The target is a dehydratase from the bacterial family Pasteurellaceae, and the chain used here may be a single domain of it.

Target sequence: MFDLTCPITHIAPLLPHSGEMVLLQQIDEFGEDFLIAQAQVSADHILLKNGKLASFVGAEIMAQGIAAWAGCKCVRAGQPIGLGYWLGTRKLHIYQQNIPVGSTLEIRIQRSLEDDTGFGVFDCQLRNKNTNELIIEGTLNVLRPPKEKKV

The binder is a 92-residue minibinder that starts from this sequence: GLEEEVRRAREEFKALLAEAREKLEKLNAVAERKLKQLGREYGGNSLFPPPLLEDPEYRRKFREKDEALERAFDAFDRLAEARRELARARAQ

A model of the two together, with the target as the first chain:
Amino acid sequence: MFDLTCPITHIAPLLPHSGEMVLLQQIDEFGEDFLIAQAQVSADHILLKNGKLASFVGAEIMAQGIAAWAGCKCVRAGQPIGLGYWLGTRKLHIYQQNIPVGSTLEIRIQRSLEDDTGFGVFDCQLRNKNTNELIIEGTLNVLRPPKEKKV
Amino acid sequence: GLEEEVRRAREEFKALLAEAREKLEKLNAVAERKLKQLGREYGGNSLFPPPLLEDPEYRRKFREKDEALERAFDAFDRLAEARRELARARAQ
């Protein structure tokens, strides 16, 4: 049984991702409609390019925050980790173009809408904890397919 | 009436979302096939499969998915507006 007592550092079982594509290091807190987590930008980060982490990678990190929240909910309900698709965004404000190596990032996600089709909208923020500067804020749209059952 | 407008907008959104989902599934199938050919598996749905970012087939399918999503997002905006109009009318 997976322990959901925060802070949670064993992130991989909560996500469909594996290996170096697990980009979160710690969940600080989660609830029915939110999650707060941390990510480290180490020198060996899989998504670095020329020693820099491009800001759109922050969207991937925030999307993993949503996936982790959904994973926590699945585990709490005794259900398997489901497959989800993140679709993109139309309302994303990027305040920095690159994220420095050595940064500790705070991810905050808040569910604002979930439709019976599995469509969801999450308000998201990515902040550099080292400098207390906001890097990205906006919305991410996701699709969590409903369970399909054919008789 | 405003209730019918919400219903129509929701039906339109669901249809366009289903089209976008189909395109996304095709994009993921392309990515999975190509990554397997390279001996790579990442699990989950990722926007940044590094070996594929310059792949012409992947990029084409990505554009097709984005175009379908844009139509679905436009329909979602119309649905949200219809819901706001109905809520205002009920609040008088």

The site on the target spans strands that present hydrophobic side chains, including Tyr85, Trp86, Leu87, Phe119 and Leu143, along with polar Arg90, Asp115 and Asn141. It extends to a helix bearing Phe56 and Glu60 and to a loop around Pro16 to Met21. The binder lays two helices against the strands, while its connecting loop reaches the rest of the site. All structures here are computed, and every binding outcome is a prediction from the modelled interface, not a measurement. Each step mutates the template, meaning the best design so far.

Step 1 combines L47Y, L69K and E70A, and predicted binding is essentially unchanged. In the template, binder Leu47 rests against target Trp86 and makes a backbone hydrogen bond to Glu60. Binder Leu69 covers target Leu87, and binder Glu70 pairs with target Arg90. The variant cannot be placed reliably, so its contacts offer no explanation, and the starting design remains the template.

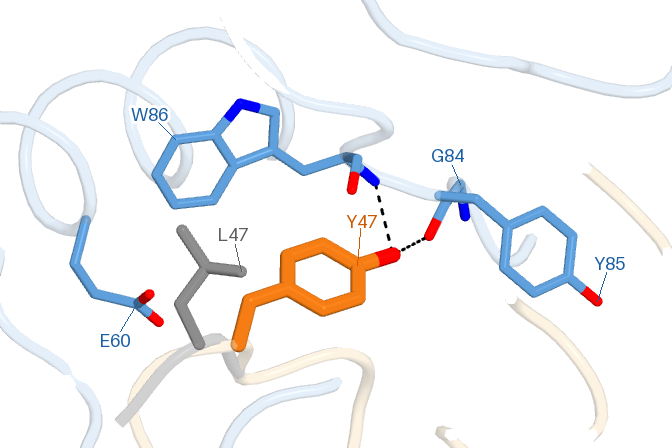
L47Y is shown with the old side chain in gray, the new one in orange, and target Glu60, Gly84, Tyr85 and Trp86 in blue. Each close-up shows one of several predicted models, with close polar atoms joined by dashes; a bond that most other predictions lack is treated as absent in the text.

Step 2, E25K, leaves predicted affinity about where it was. Glu25, on the binder's first helix, only grazes target Tyr85, and lysine finds no lasting partner. The charge reversal probably has little to disturb, and it is not kept.

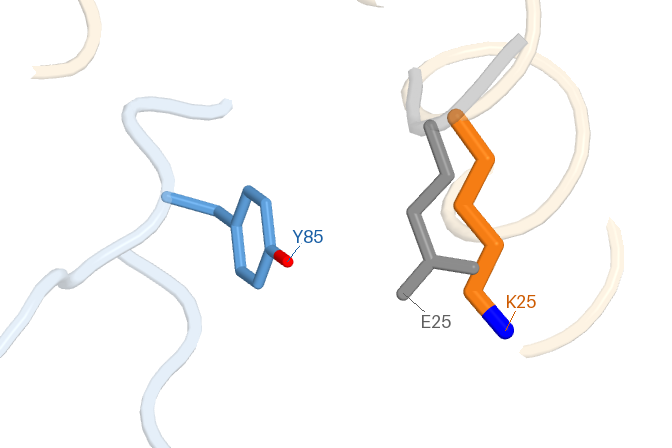
E25K is shown beside target Tyr85.

Step 3 introduces D77I, and the modelled interface is neither better nor worse. Asp77, on the binder's second helix, forms a salt bridge with target Arg90 that isoleucine cannot make. Binder Glu70 and Asp74 also pair with that arginine, which may make one acid dispensable. The template stays.

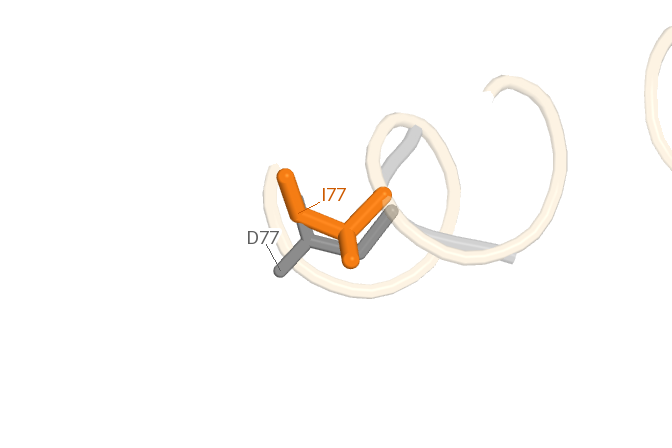
D77I is shown with the old binder laid onto the new pose and no target residue near enough to draw.

Step 4 makes F73S, and predicted affinity increases. Phe73, on the binder's second helix, lies against target Arg90 and Asn141. Serine retains the packing and backbone hydrogen bond with Arg90 and adds a hydrogen bond to Asn141. Nearby, binder Leu69 gains contact with target Gly88 and binder Phe76 with target Asp115, although binder Glu70 loses its salt bridge. A small polar side chain plausibly lets the helix settle better on this polar patch. F73S enters the template.

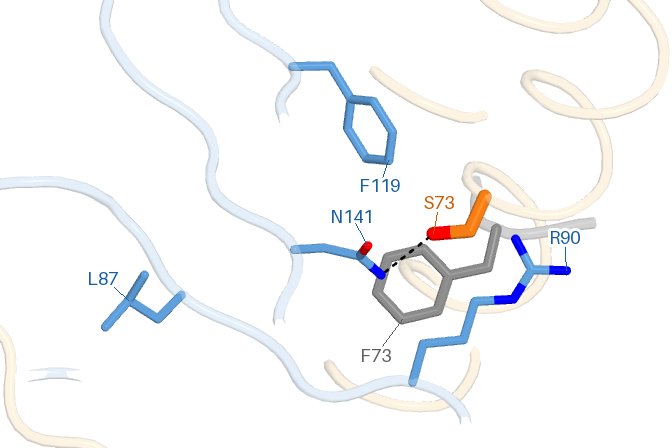
F73S is shown among target Leu87, Arg90, Phe119 and Asn141.

In step 5, F13Y, N45R and F48W together reduce predicted binding. In the template, binder Phe13 contacts target Thr117 and Phe119. In the binder's loop, Asn45 skims the target around Gly84, and Phe48 leans on target Phe56. All three replacements are larger, so crowding is possible, but the variant's pose is too uncertain to show a cause. The mutations are dropped.

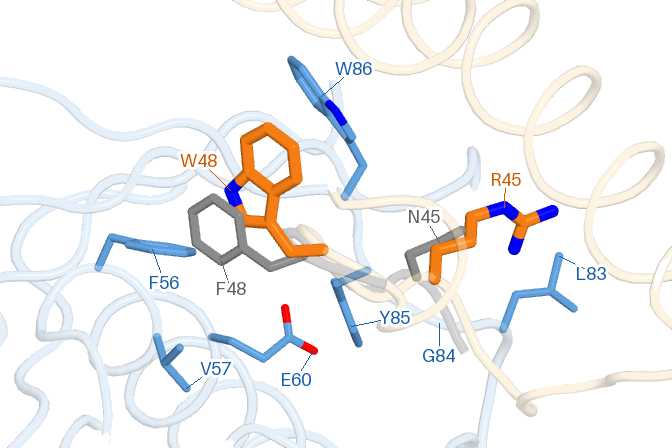
F48W and N45R are shown with target Phe56, Val57, Glu60 and Leu83 to Trp86.

Step 6 tries R21L, with no appreciable change in predicted binding. Arg21, on the binder's first helix, touches target Leu143 and hydrogen bonds to the backbone of Thr117 and Arg144. Leucine keeps only the Leu143 contact, suggesting that those hydrogen bonds add little overall. The template retains arginine.

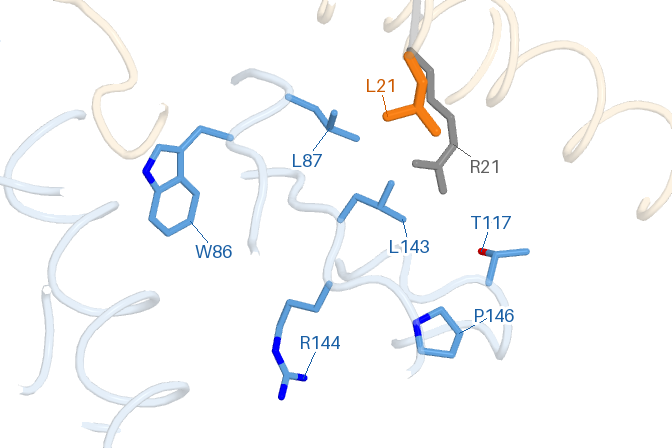
R21L is shown with target residues including Thr117, Leu143 and Arg144.

Step 7 brings in E25L, E54W and F76L, and the modelled interface deteriorates. Binder position 25 contacts target Trp86 either way. In the binder's loop, Trp54 replaces a salt bridge to target Lys49 with simple packing. On its second helix, Leu76 still meets target Leu113 and Phe119 but no longer reaches Asp115. Either the lost charge pair or the smaller hydrophobic surface could be responsible, and none of the three is kept.

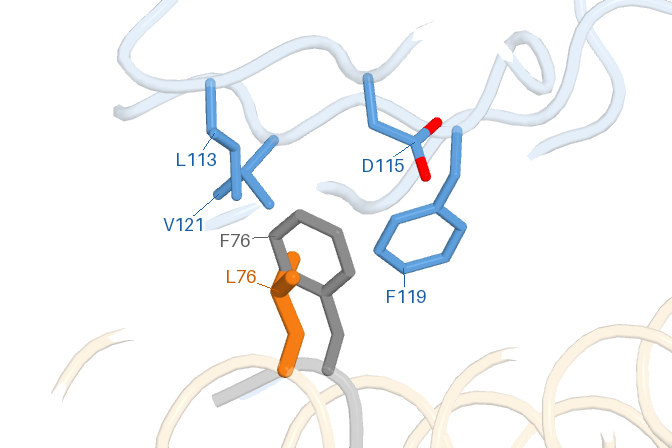
F76L is shown against target Leu113, Asp115, Phe119 and Val121.

With D66N in step 8, predicted affinity holds steady. Asp66, on the binder's second helix, sits just within reach of target Gly88 and Thr89, and the similarly sized asparagine makes no persistent contact. The negative charge seems unimportant here, and the template is unaltered.

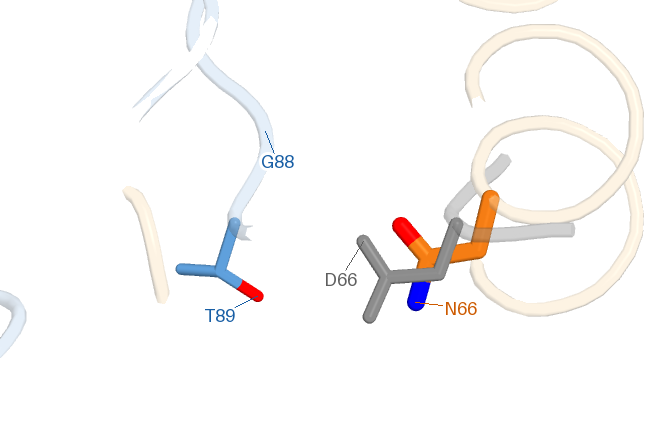
D66N is shown near target Gly88 and Thr89.

Step 9 groups R21F, F48V and L69S, and predicted affinity decreases. Binder Phe21 lies against target Tyr85 and Leu143 but gives up arginine's hydrogen bonds. Binder Val48 loses the aromatic contact with target Phe56 and hardly reaches Glu60, while binder Ser69 meets target Leu87 in place of Gly88 and Asn141. Removing the ring at position 48 is a plausible cost, though it is not tested alone. The set is discarded.

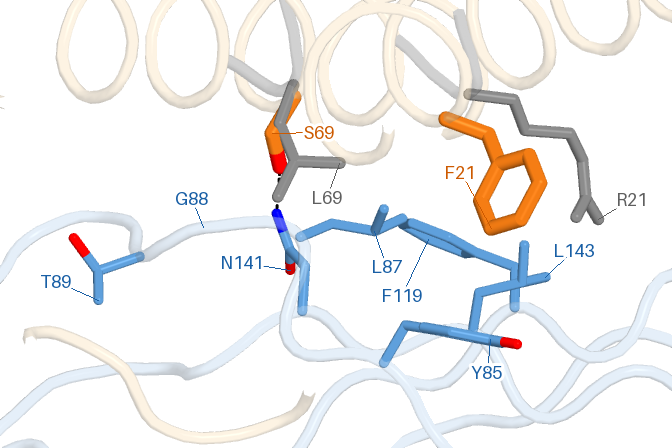
R21F and L69S are shown with target residues including Tyr85, Leu87, Gly88, Asn141 and Leu143.

Step 10 applies F13D, G44Y and N45W, and predicted binding is reduced. Binder Asp13 exchanges packing against target Thr117 and Phe119 for a negative charge close to target Asp115. In the binder's loop, two lightly engaged positions gain contacts: Tyr44 with target Trp86 and Pro145, and Trp45 with a patch including target Pro16, Ala67 and Tyr85. Charge repulsion or strain in the loop may outweigh that extra packing. The template stands.

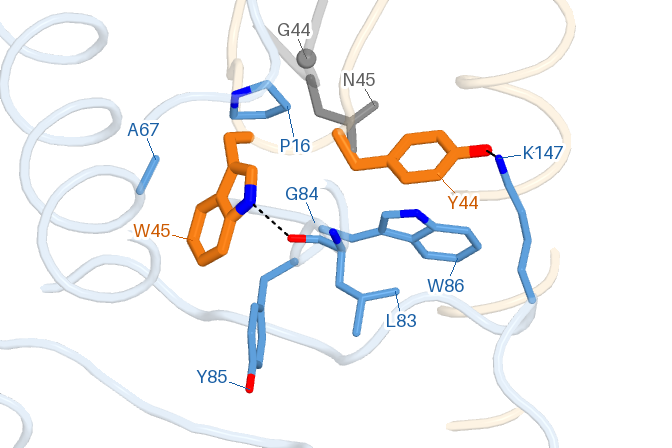
N45W and G44Y are shown with target residues including Pro16, Ala67, Tyr85 and Trp86.

Step 11 combines F13H, L24V and E41D, and the modelled interface fares about the same. On the binder's first helix, His13 preserves contact with target Phe119, while the shorter Val24 draws back from target Trp86. Binder Asp41, in the loop, gains a backbone hydrogen bond with target Ser18. Small gains and losses may cancel, and nothing is carried forward.

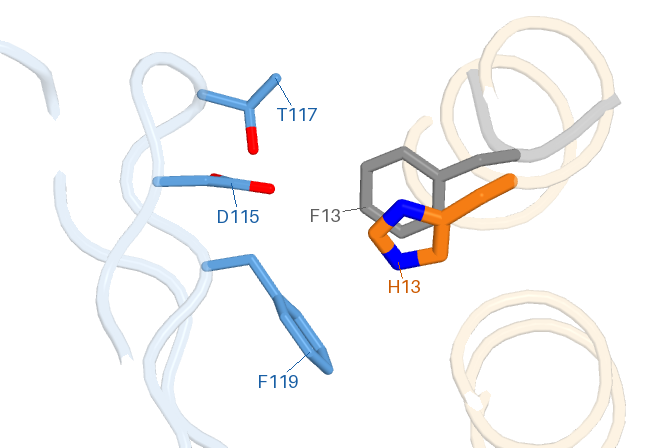
F13H is shown beside target Asp115, Thr117 and Phe119.

Step 12, D66L, lowers predicted affinity. Binder Asp66 has only glancing contact with target Gly88 and Thr89, and the leucine variant yields no dependable pose, so contacts do not explain the loss. Since asparagine is tolerated, the position may prefer a polar side chain. Aspartate stays.

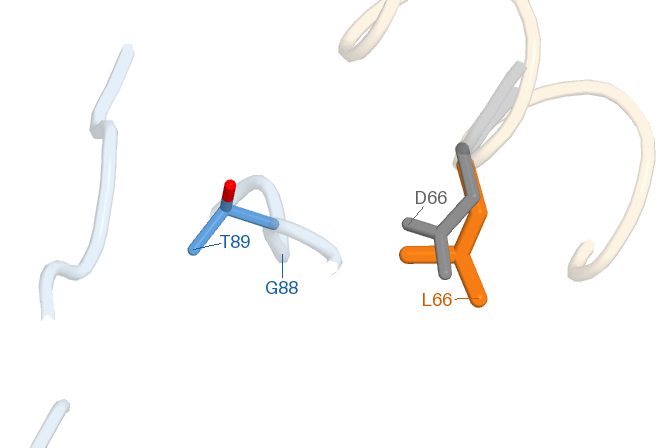
D66L is shown near target Gly88 and Thr89.

Step 13 makes G43F, and the modelled interface improves. Gly43, in the binder's loop, merely brushes target Pro16, His17 and Ser18, whereas phenylalanine reaches target Met21. Binder Asn45 also gains contact with target His17, though binder Tyr42 loses its hydrogen bonds to target Ser18. Aromatic rings pack well against methionine, and this added hydrophobic contact is a likely source of the gain. G43F joins F73S in the template.

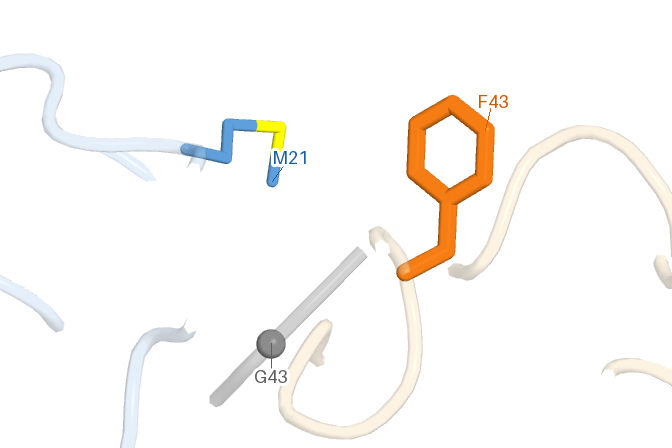
G43F is shown with target Met21, with the old binder laid onto the new pose.

Step 14 repeats E25K on this template, and predicted binding is again unchanged. Binder Glu25 is at the fringe of target Tyr85, and lysine forms no stable contact, so little appears to be at stake. Glutamate remains.

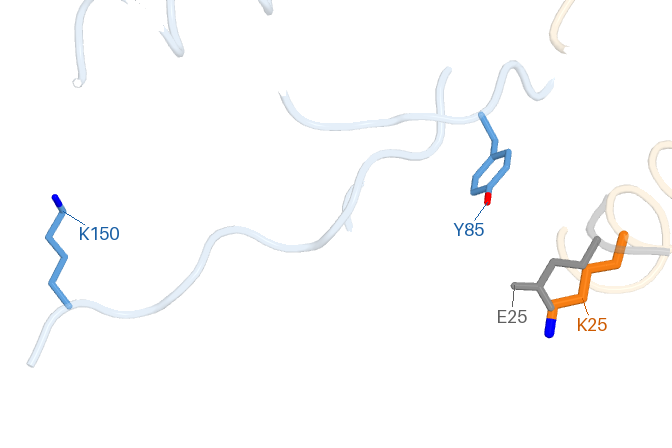
E25K is shown with target Tyr85 and Lys150.

Step 15 is the reversion S73F, and predicted affinity decreases. Binder Ser73 contacts only target Arg90 in this template, while phenylalanine also touches Phe119 and Asn141. However, the binder loses the Leu69 contact with target Gly88 and the Phe76 contact with target Asp115, both gained in step 4. This supports the inference that bulk at position 73 holds its neighbours away from the target. Serine is retained.

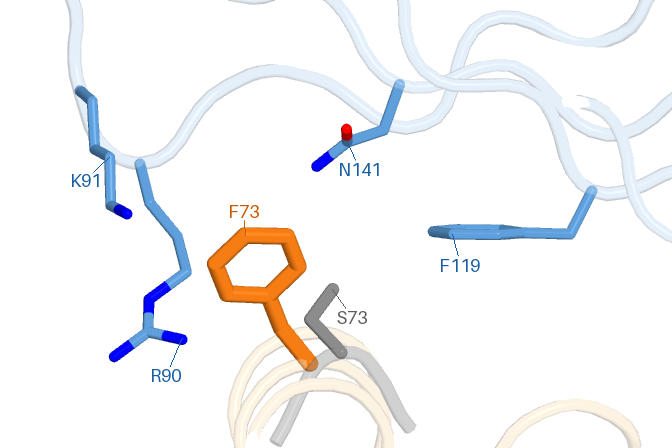
S73F is shown among target Arg90, Lys91, Phe119 and Asn141.

Step 16 combines R21E, L24V and L69A, and predicted binding is greatly improved. Binder Glu21 keeps the contact with target Leu143, adds one with Tyr85 and forms a salt bridge with Lys149, a partner unsuited to arginine. Binder Val24 stays on target Tyr85 but leaves Leu87, and binder Ala69 stays on target Leu87 but leaves Gly88 and Asn141. Binder Glu25 now hydrogen bonds to target Tyr85, and binder Leu17 reaches target Leu143. A matched charge and two smaller side chains may let the helices seat more closely, but no single mutation can be credited. All three are kept.

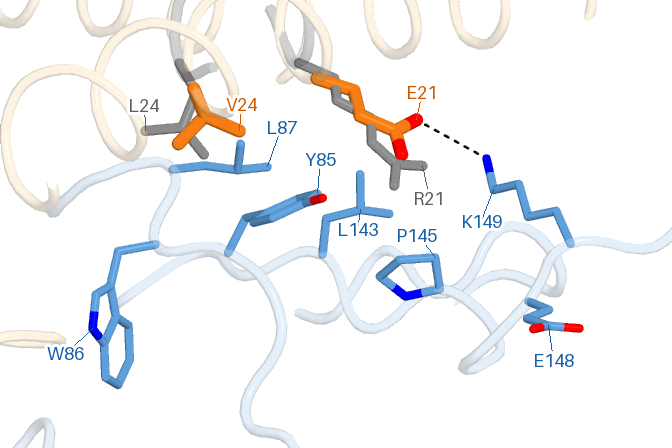
R21E and L24V are shown with target residues including Tyr85, Leu87, Leu143 and Lys149.

The best design overall carries R21E, L24V, G43F, L69A and F73S. Its interface is modelled with confidence, and its predicted binding is far better than that of the start.

Final sequence: GLEEEVRRAREEFKALLAEAEEKVEKLNAVAERKLKQLGREYFGNSLFPPPLLEDPEYRRKFREKDEAAERASDAFDRLAEARRELARARAQ

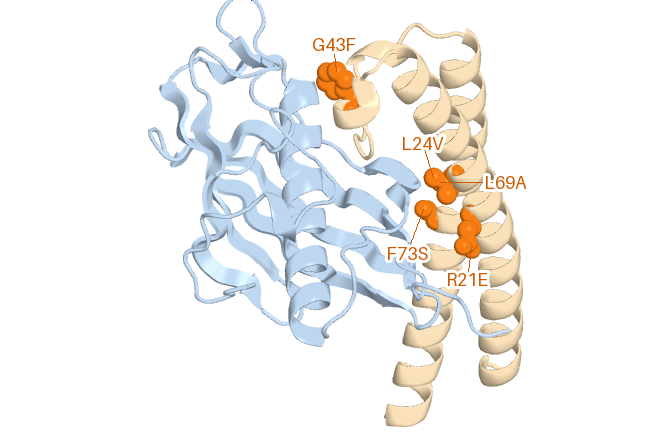
The whole final complex is shown with the target in pale blue, the binder in pale orange and the side chains that differ from the start as orange spheres.

Against this target, the predictions favor hydrophobic binder residues at positions 13, 17 and 76 around target Phe119, flanked by complementary charges. Binder Arg10 and Arg83 face target Asp115, while binder Glu70, Asp74 and Asp77 face target Arg90, although Asp77 can be spared. In the binder's loop, they favor an aromatic residue at 43 against target Met21, with Leu47 on target Trp86 and Phe48 on target Phe56. On the helices, they favor a small polar serine at 73 and, as a group, an acid at 21 near target Lys149 with compact hydrophobic residues at 24 and 69.

The predictions disfavor phenylalanine at binder position 73 and leucine at 66. With less certainty, because these mutations come in groups, they also argue against an acid at 13, bulky residues at 44 and 45, and replacing binder Phe48, Glu54 or Phe76.